Interviewer: The target is a Bacillales thiol-disulfide oxidoreductase with a thioredoxin domain: MKEIPAEYVETIISENLTSLLYFYTPLCGTCQVAGKMLTIIEELLPEIELVRSNLNYSPRIATELSIESVPCLLLFKNGVLKEKIYAFHSVPFLYDKIKEFI

The starting design is a 66-residue minibinder: SEDAELRRSNAIIARLFMEEFEDAGGSVDFAREMVRFFRRFARNTTSPVKHAGFLAMIARLQRKIQ

This is the structural model for those sequences.
Amino acid sequence: MKEIPAEYVETIISENLTSLLYFYTPLCGTCQVAGKMLTIIEELLPEIELVRSNLNYSPRIATELSIESVPCLLLFKNGVLKEKIYAFHSVPFLYDKIKEFI
Amino acid sequence: SEDAELRRSNAIIARLFMEEFEDAGGSVDFAREMVRFFRRFARNTTSPVKHAGFLAMIARLQRKIQ
């Protein structure tokens, strides 16, 4: 999963018709499990624009996008935030959610 | 090569799913759900390399059910 710095978040959103942004922190235990799930999703759906960013370096972005906790997956379409997911549940759940969105 | 990339992709999927299976306690119910999930991909993939990977994963999980 490609790591992007905070200053590229708005570029990723604007340059792609559909983009998925995963926010995490290194000390978040549940983020390790969430990250593995999304890595599997990326392998199953190689066409998606899925990137990750460390929220510790993005306090402005956290405020602007109203990110209240990590792990957090944001689904953008045409530059507009359409969905914000905090409860990942399982790979089949995430896959079906993402597949319907794209 | 494309086949080498797909084999690497299969290995990543297999490793991460088996880690998740072991972390969940290796339950039969989890294995059954994952078999159903991988069968969806095996039916729909046109790549022989990806297809073989999904079948191998199904076989591994089915041995855990028995």

Where do they meet?

Designer: The site is mostly helical. The target offers a hydrophobic patch of Ile40, Leu44, Val91, Pro92 and Tyr95, with charged Lys36, Glu43 and Asp96 nearby. The binder covers it with helices 1 and 2, plus Phe54 from helix 3. The structures and all effects on binding are computed, so they are plausible estimates rather than measurements.

Interviewer: We compare each variant with the parent sequence, the best design up to that point. What does R63K do in binder helix 3?

Designer: Predicted binding is about the same, so the edit is not kept. Neither arginine nor lysine makes lasting contact with the target here, and the swap preserves the positive charge.

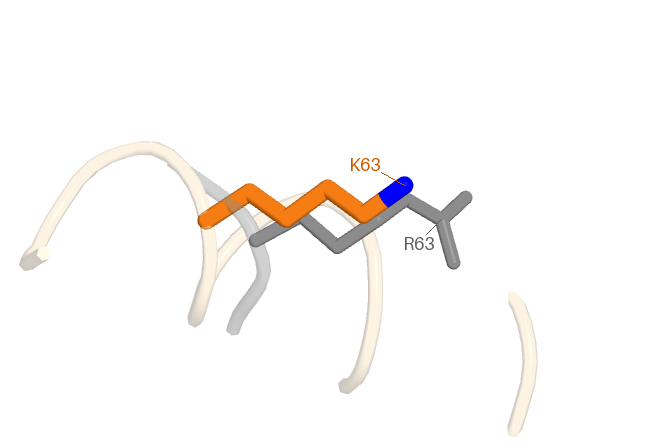
R63K, with the old side chain gray and the new one orange; target residues, blue in close-ups, are too distant to be drawn here. Throughout, dashed lines are the polar contacts of just the one model drawn; some don't hold up in repeat predictions, and the text doesn't count them.

Interviewer: What about F41L, in helix 2?

Designer: It is strongly favored by the calculation, and this variant becomes the parent sequence. Binder Phe41 rests against target Leu44 and Tyr95, and leucine keeps the same partners, so the contacts alone don't explain the gain. Possibly a smaller aliphatic side chain fits this spot more comfortably than a rigid aromatic ring.

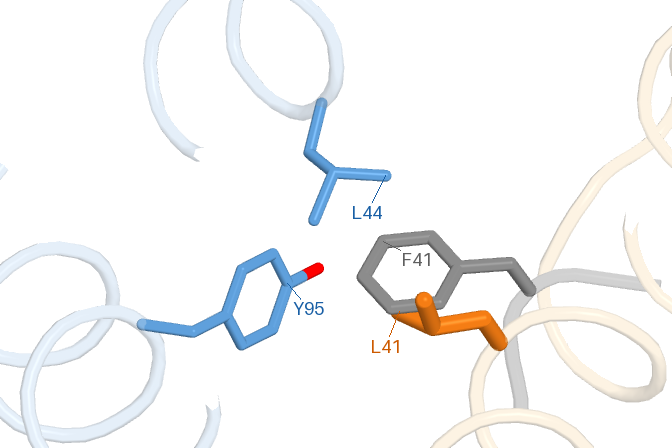
F41L with target Leu44 and Tyr95.

Interviewer: How does S9R fare in helix 1?

Designer: The calculation has no real preference, and Ser9 stays. The serine forms a hydrogen bond with target Glu43. Arginine makes a salt bridge instead, lying against that glutamate and target Pro46. The cost of ordering a long, flexible side chain may cancel the benefit of the added contact.

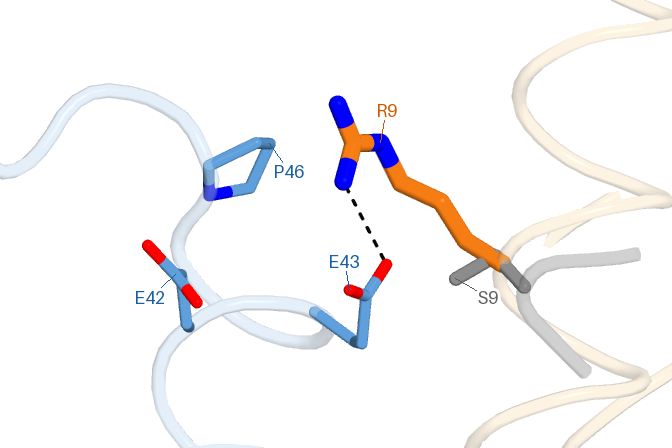
S9R with target Glu42, Glu43 and Pro46.

Interviewer: And L41M, in helix 2?

Designer: It is expected to bind about as well as the parent sequence, which keeps Leu41. Methionine still meets target Tyr95 but gives up target Leu44. That suggests a flexible hydrophobic side chain can do the job without reaching both.

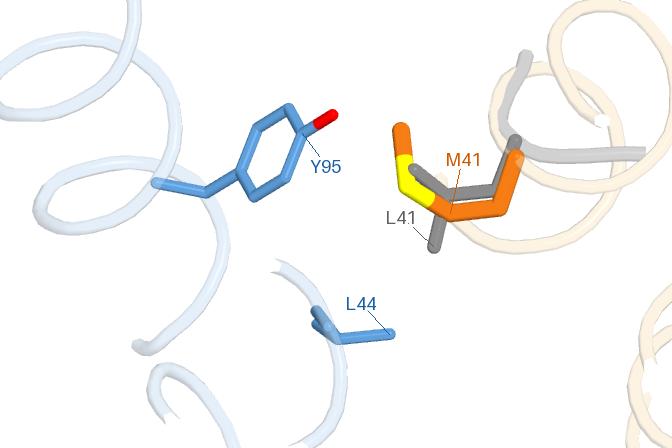
L41M with target Leu44 and Tyr95.

Interviewer: What happens with S9L, in helix 1?

Designer: This variant is expected to be a much weaker binder and is set aside. The hydrogen bond to target Glu43 disappears, and leucine only grazes target Leu44. Since serine and arginine both offer the glutamate a polar partner, the likely problem is leaving its carboxylate beside a side chain that cannot donate a hydrogen bond.

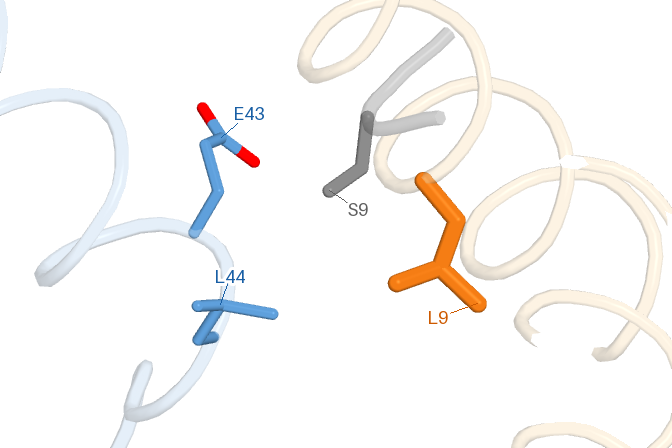
S9L with target Glu43 and Leu44.

Interviewer: What does F37V do in helix 2?

Designer: It is heavily disfavored by the calculation, so Phe37 stays. That binder ring spans target Leu44, Val91, Pro92 and Tyr95, tying together both stretches of the site. With valine, the binder cannot be placed reliably, so there are no new contacts to describe. A short, branched side chain probably leaves too much of the patch uncovered.

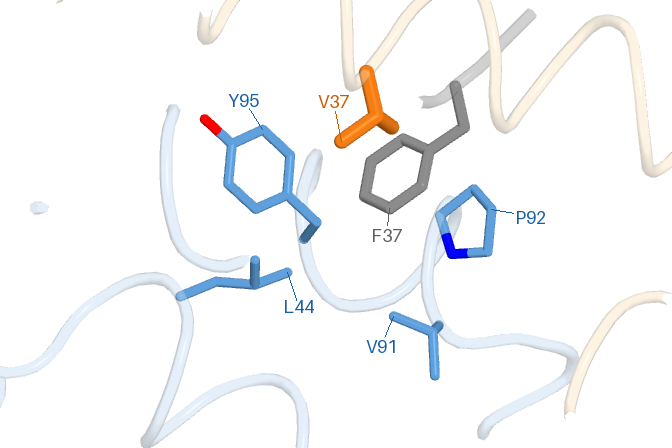
F37V with target Leu44, Val91, Pro92 and Tyr95.

Interviewer: How about E19V, in helix 1?

Designer: A weaker binder is expected, and the edit is dropped. Binder Glu19 forms a salt bridge with target Lys36. Valine still touches the lysine but cannot pair with its charge. Losing that polar interaction is a plausible cause, and valine is also less suited to a helix.

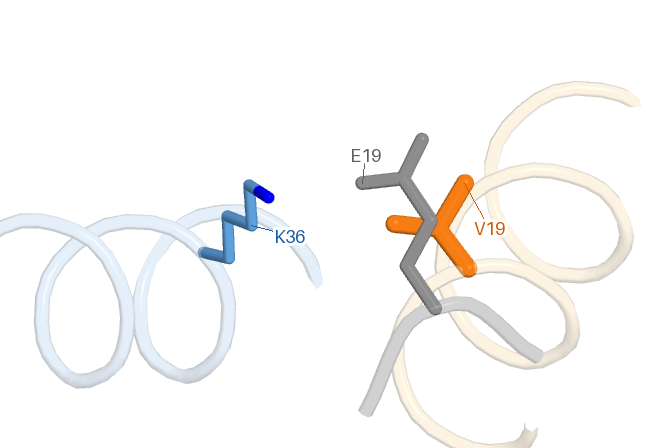
E19V with target Lys36.

Interviewer: And F37H, in helix 2?

Designer: It is expected to be a far weaker binder, so the parent sequence stands. Where phenylalanine lies across target Leu44, Val91, Pro92 and Tyr95, histidine yields no trustworthy arrangement of the complex. A ring alone seems insufficient: histidine's is smaller and polar, and costly to bury against a hydrophobic surface.

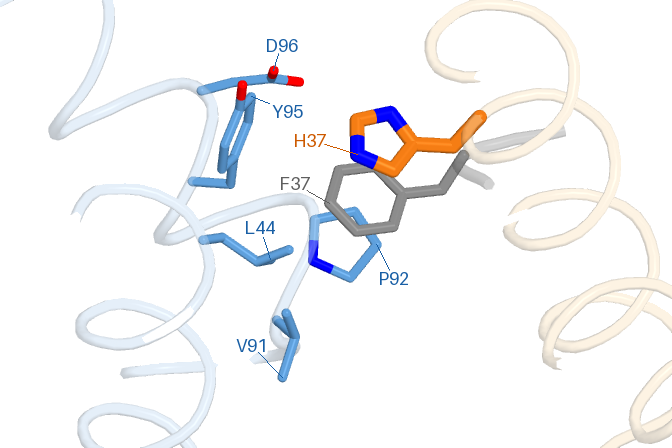
F37H, laid onto the earlier design's pose, with target Leu44, Val91, Pro92, Tyr95 and Asp96.

Interviewer: What comes of V49I, in helix 3?

Designer: The calculation treats it as neutral, and Val49 remains. Neither side chain consistently reaches the target, so the extra carbon has no evident role at the interface.

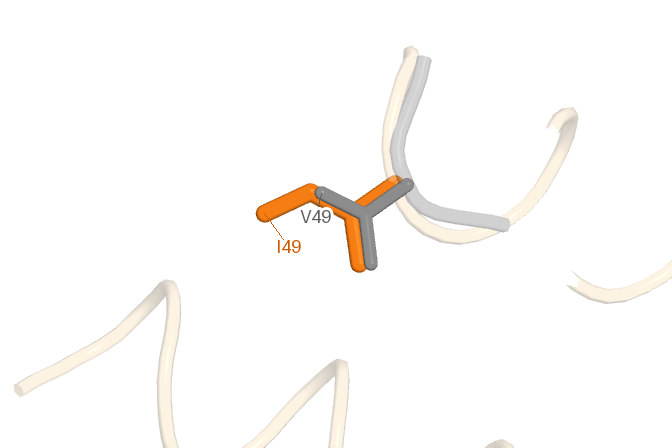
V49I, with no target residue near enough to be drawn.

Interviewer: What about I12P, in helix 1?

Designer: That edit is strongly disfavored by the calculation and is not kept. Binder Ile12 leans on target Glu43, which proline scarcely reaches. Other contacts shift too: binder Ser9 loses its hydrogen bond to target Glu43, binder Phe17 leaves target Val91, and the salt bridge to target Lys36 passes from binder Glu19 to Asp23. Proline lacks the backbone amide hydrogen that helices rely on, so it probably distorts helix 1.

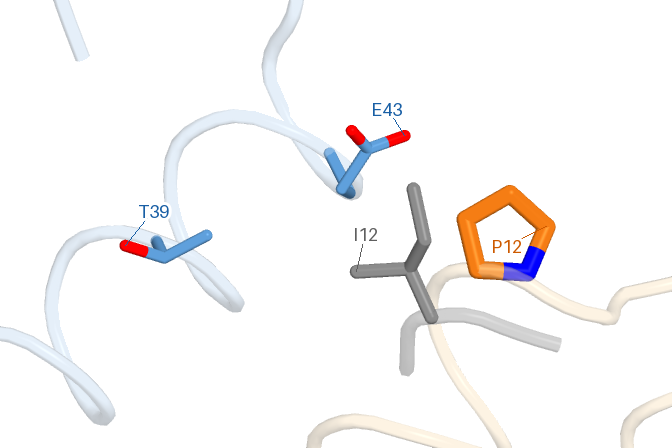
I12P with target Thr39 and Glu43.

Interviewer: How does L16T do, in the same helix?

Designer: Expected binding hardly changes, so Leu16 stays. In the parent sequence it sits against target Thr39 and Ile40. Threonine keeps both and also meets target Lys36. Meanwhile binder Asp23 gains a salt bridge with that lysine, and binder Phe17 loses target Val91. These gains and losses may balance.

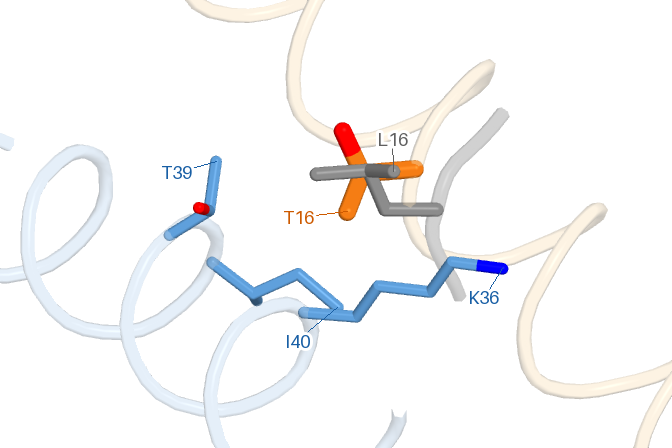
L16T with target Lys36, Thr39 and Ile40.

Interviewer: And E20L, also in helix 1?

Designer: This variant is expected to be a stronger binder and becomes the parent sequence, now carrying F41L and E20L. Binder Glu20 only brushes target Met37, Ile40 and Val91, whereas leucine settles against target Lys36 and Met37. Binder Glu19 also comes to lie along that lysine, and binder Asp23 forms a salt bridge with it. Replacing a charge in largely nonpolar surroundings is the likely benefit, though the neighbouring changes may contribute.

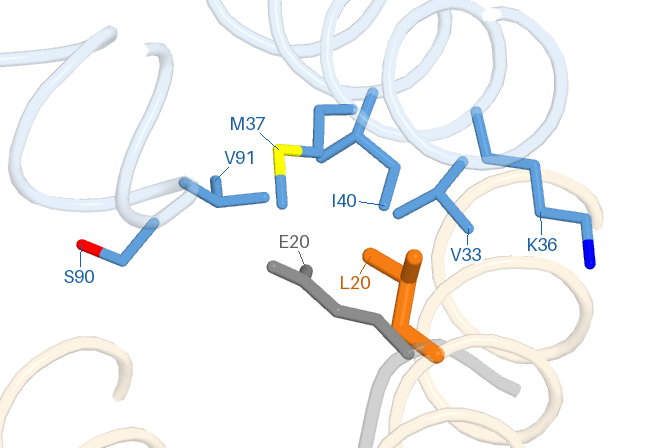
E20L with target Val33, Lys36, Met37, Ile40, Ser90 and Val91.

Interviewer: What does E5R do, near the start of helix 1?

Designer: It is neither favored nor disfavored by the calculation, and Glu5 is retained. The charge reverses, but neither residue has a stable partner on the target, which probably explains the indifference.

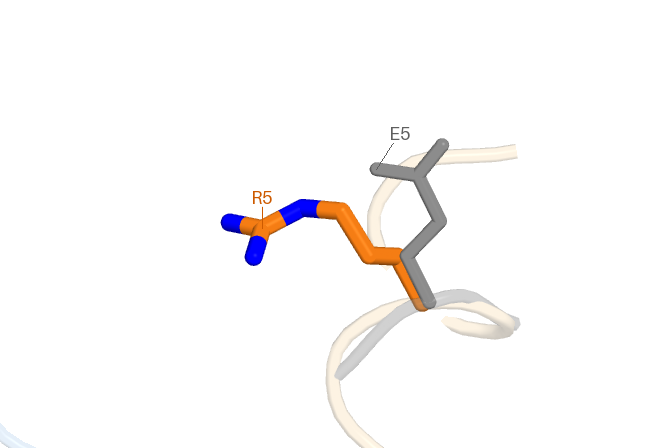
E5R, with no target residue close enough to be shown.

Interviewer: How about E19Q, further along that helix?

Designer: Binding is predicted to be similar, so Glu19 stays. Glutamine loses the salt bridge to target Lys36 but still lies against it. The charge therefore looks dispensable here, perhaps because binder Asp23 also pairs with the lysine in this parent sequence. Valine's poorer result could reflect its shape or lack of polarity, but that edit sits in a different background.

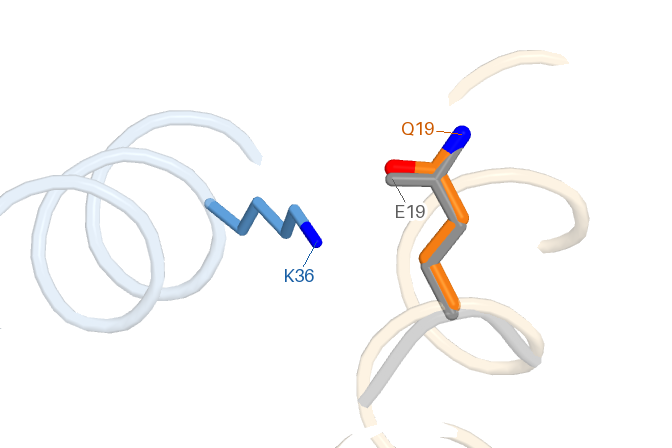
E19Q with target Lys36.

Interviewer: What happens with E33Q, in helix 2?

Designer: The calculation puts it level with the parent sequence, which is unchanged. Binder Glu33 touches target Pro92, while glutamine holds no persistent contact. Neither that contact nor the negative charge appears to matter much.

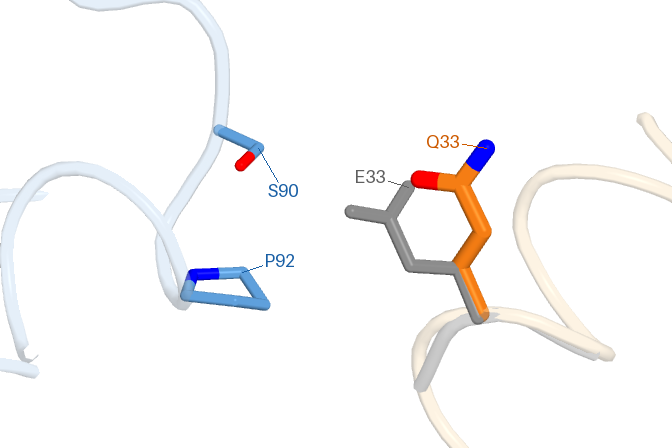
E33Q with target Ser90 and Pro92.

Interviewer: And L41V, in the same helix?

Designer: It is expected to be a comparable binder, and Leu41 remains. Like methionine, valine keeps target Tyr95 and loses target Leu44. Both match leucine, which supports the idea that the gain at this position comes from removing phenylalanine's bulk more than from leucine's exact shape.

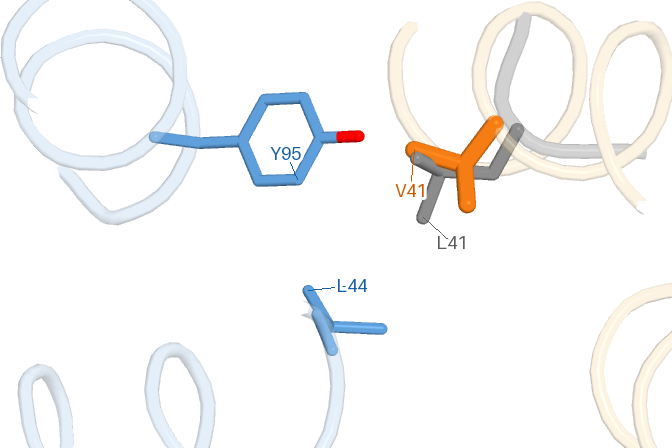
L41V with target Leu44 and Tyr95.

Interviewer: What about E33M, also in helix 2?

Designer: There is no clear change in predicted binding, so Glu33 stays. Methionine keeps the contact with target Pro92 and extends to target Ser90, in a loop. Neither adding nor removing contact here moves the outcome, so the position seems peripheral.

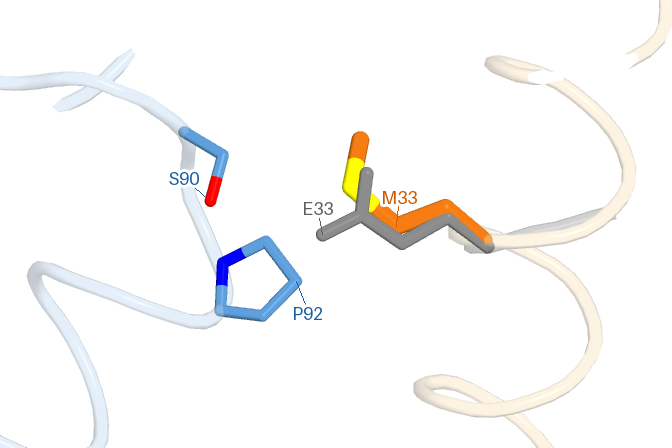
E33M with target Ser90 and Pro92.

Interviewer: How does I13F fare in helix 1?

Designer: It is disfavored by the calculation and left out. Binder Ile13 fits against target Glu43 and Leu44. Phenylalanine keeps Leu44 but trades Glu43 for target Ile40, which binder Leu20 now reaches too. Those contacts don't readily explain the decline, though the larger ring may fit awkwardly between the helices.

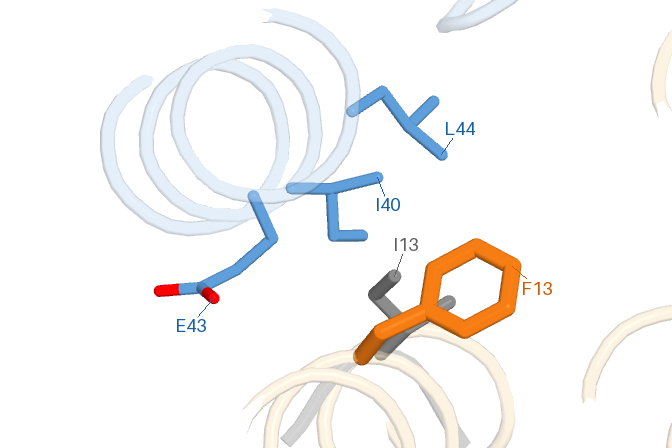
I13F with target Ile40, Glu43 and Leu44.

Interviewer: What does F37W do in helix 2?

Designer: It is expected to bind about equally well, and Phe37 is retained. Tryptophan covers the same target residues, Leu44, Val91, Pro92 and Tyr95. Set beside valine and histidine, this suggests that the position needs a large, mostly nonpolar side chain, with no further benefit beyond phenylalanine's size.

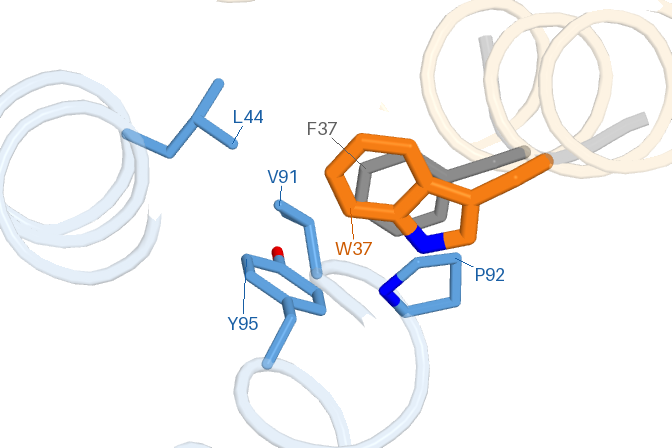
F37W with target Leu44, Val91, Pro92 and Tyr95.

Interviewer: Which design comes out best overall?

Designer: The variant carrying F41L and E20L: SEDAELRRSNAIIARLFMELFEDAGGSVDFAREMVRFFRRLARNTTSPVKHAGFLAMIARLQRKIQ

It is expected to be a much stronger binder than the starting design, and its interface is predicted with confidence.

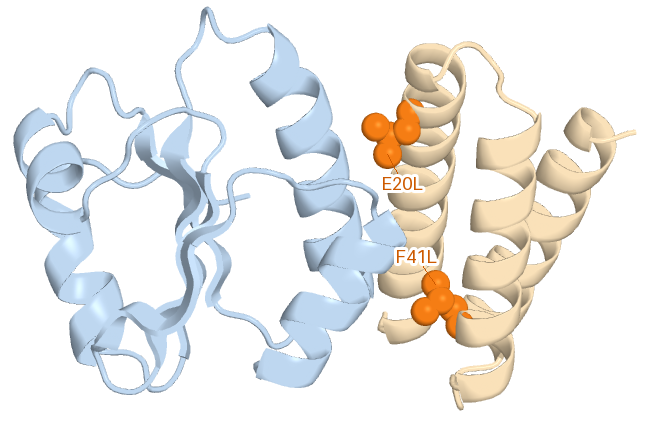
The whole final complex, with the target pale blue, the binder pale orange, and the side chains changed by E20L and F41L as orange spheres.

Interviewer: So what does this target want from a binder?

Designer: The predictions favor a well-fitted hydrophobic centre. Binder position 37 takes phenylalanine or tryptophan across target Leu44, Val91, Pro92 and Tyr95. Position 41 does best with an aliphatic side chain against target Tyr95, position 13 prefers isoleucine to phenylalanine, and position 20 prefers leucine to glutamate beside target Lys36 and Met37. Binder Phe17, Met34 and Phe54 complete the hydrophobic face, though no variant tests them.

Around that centre, the predictions favor polar partners for the target's charges: serine or arginine at binder position 9 for Glu43, and glutamate or glutamine at position 19 for Lys36. Binder Asp23 and Arg40 form modelled salt bridges with target Lys36 and Asp96 respectively, but their individual worth is untested.

The calculation argues against a small or polar residue at binder position 37, phenylalanine at 13 or 41, nonpolar replacements at 9 or 19, and proline within helix 1.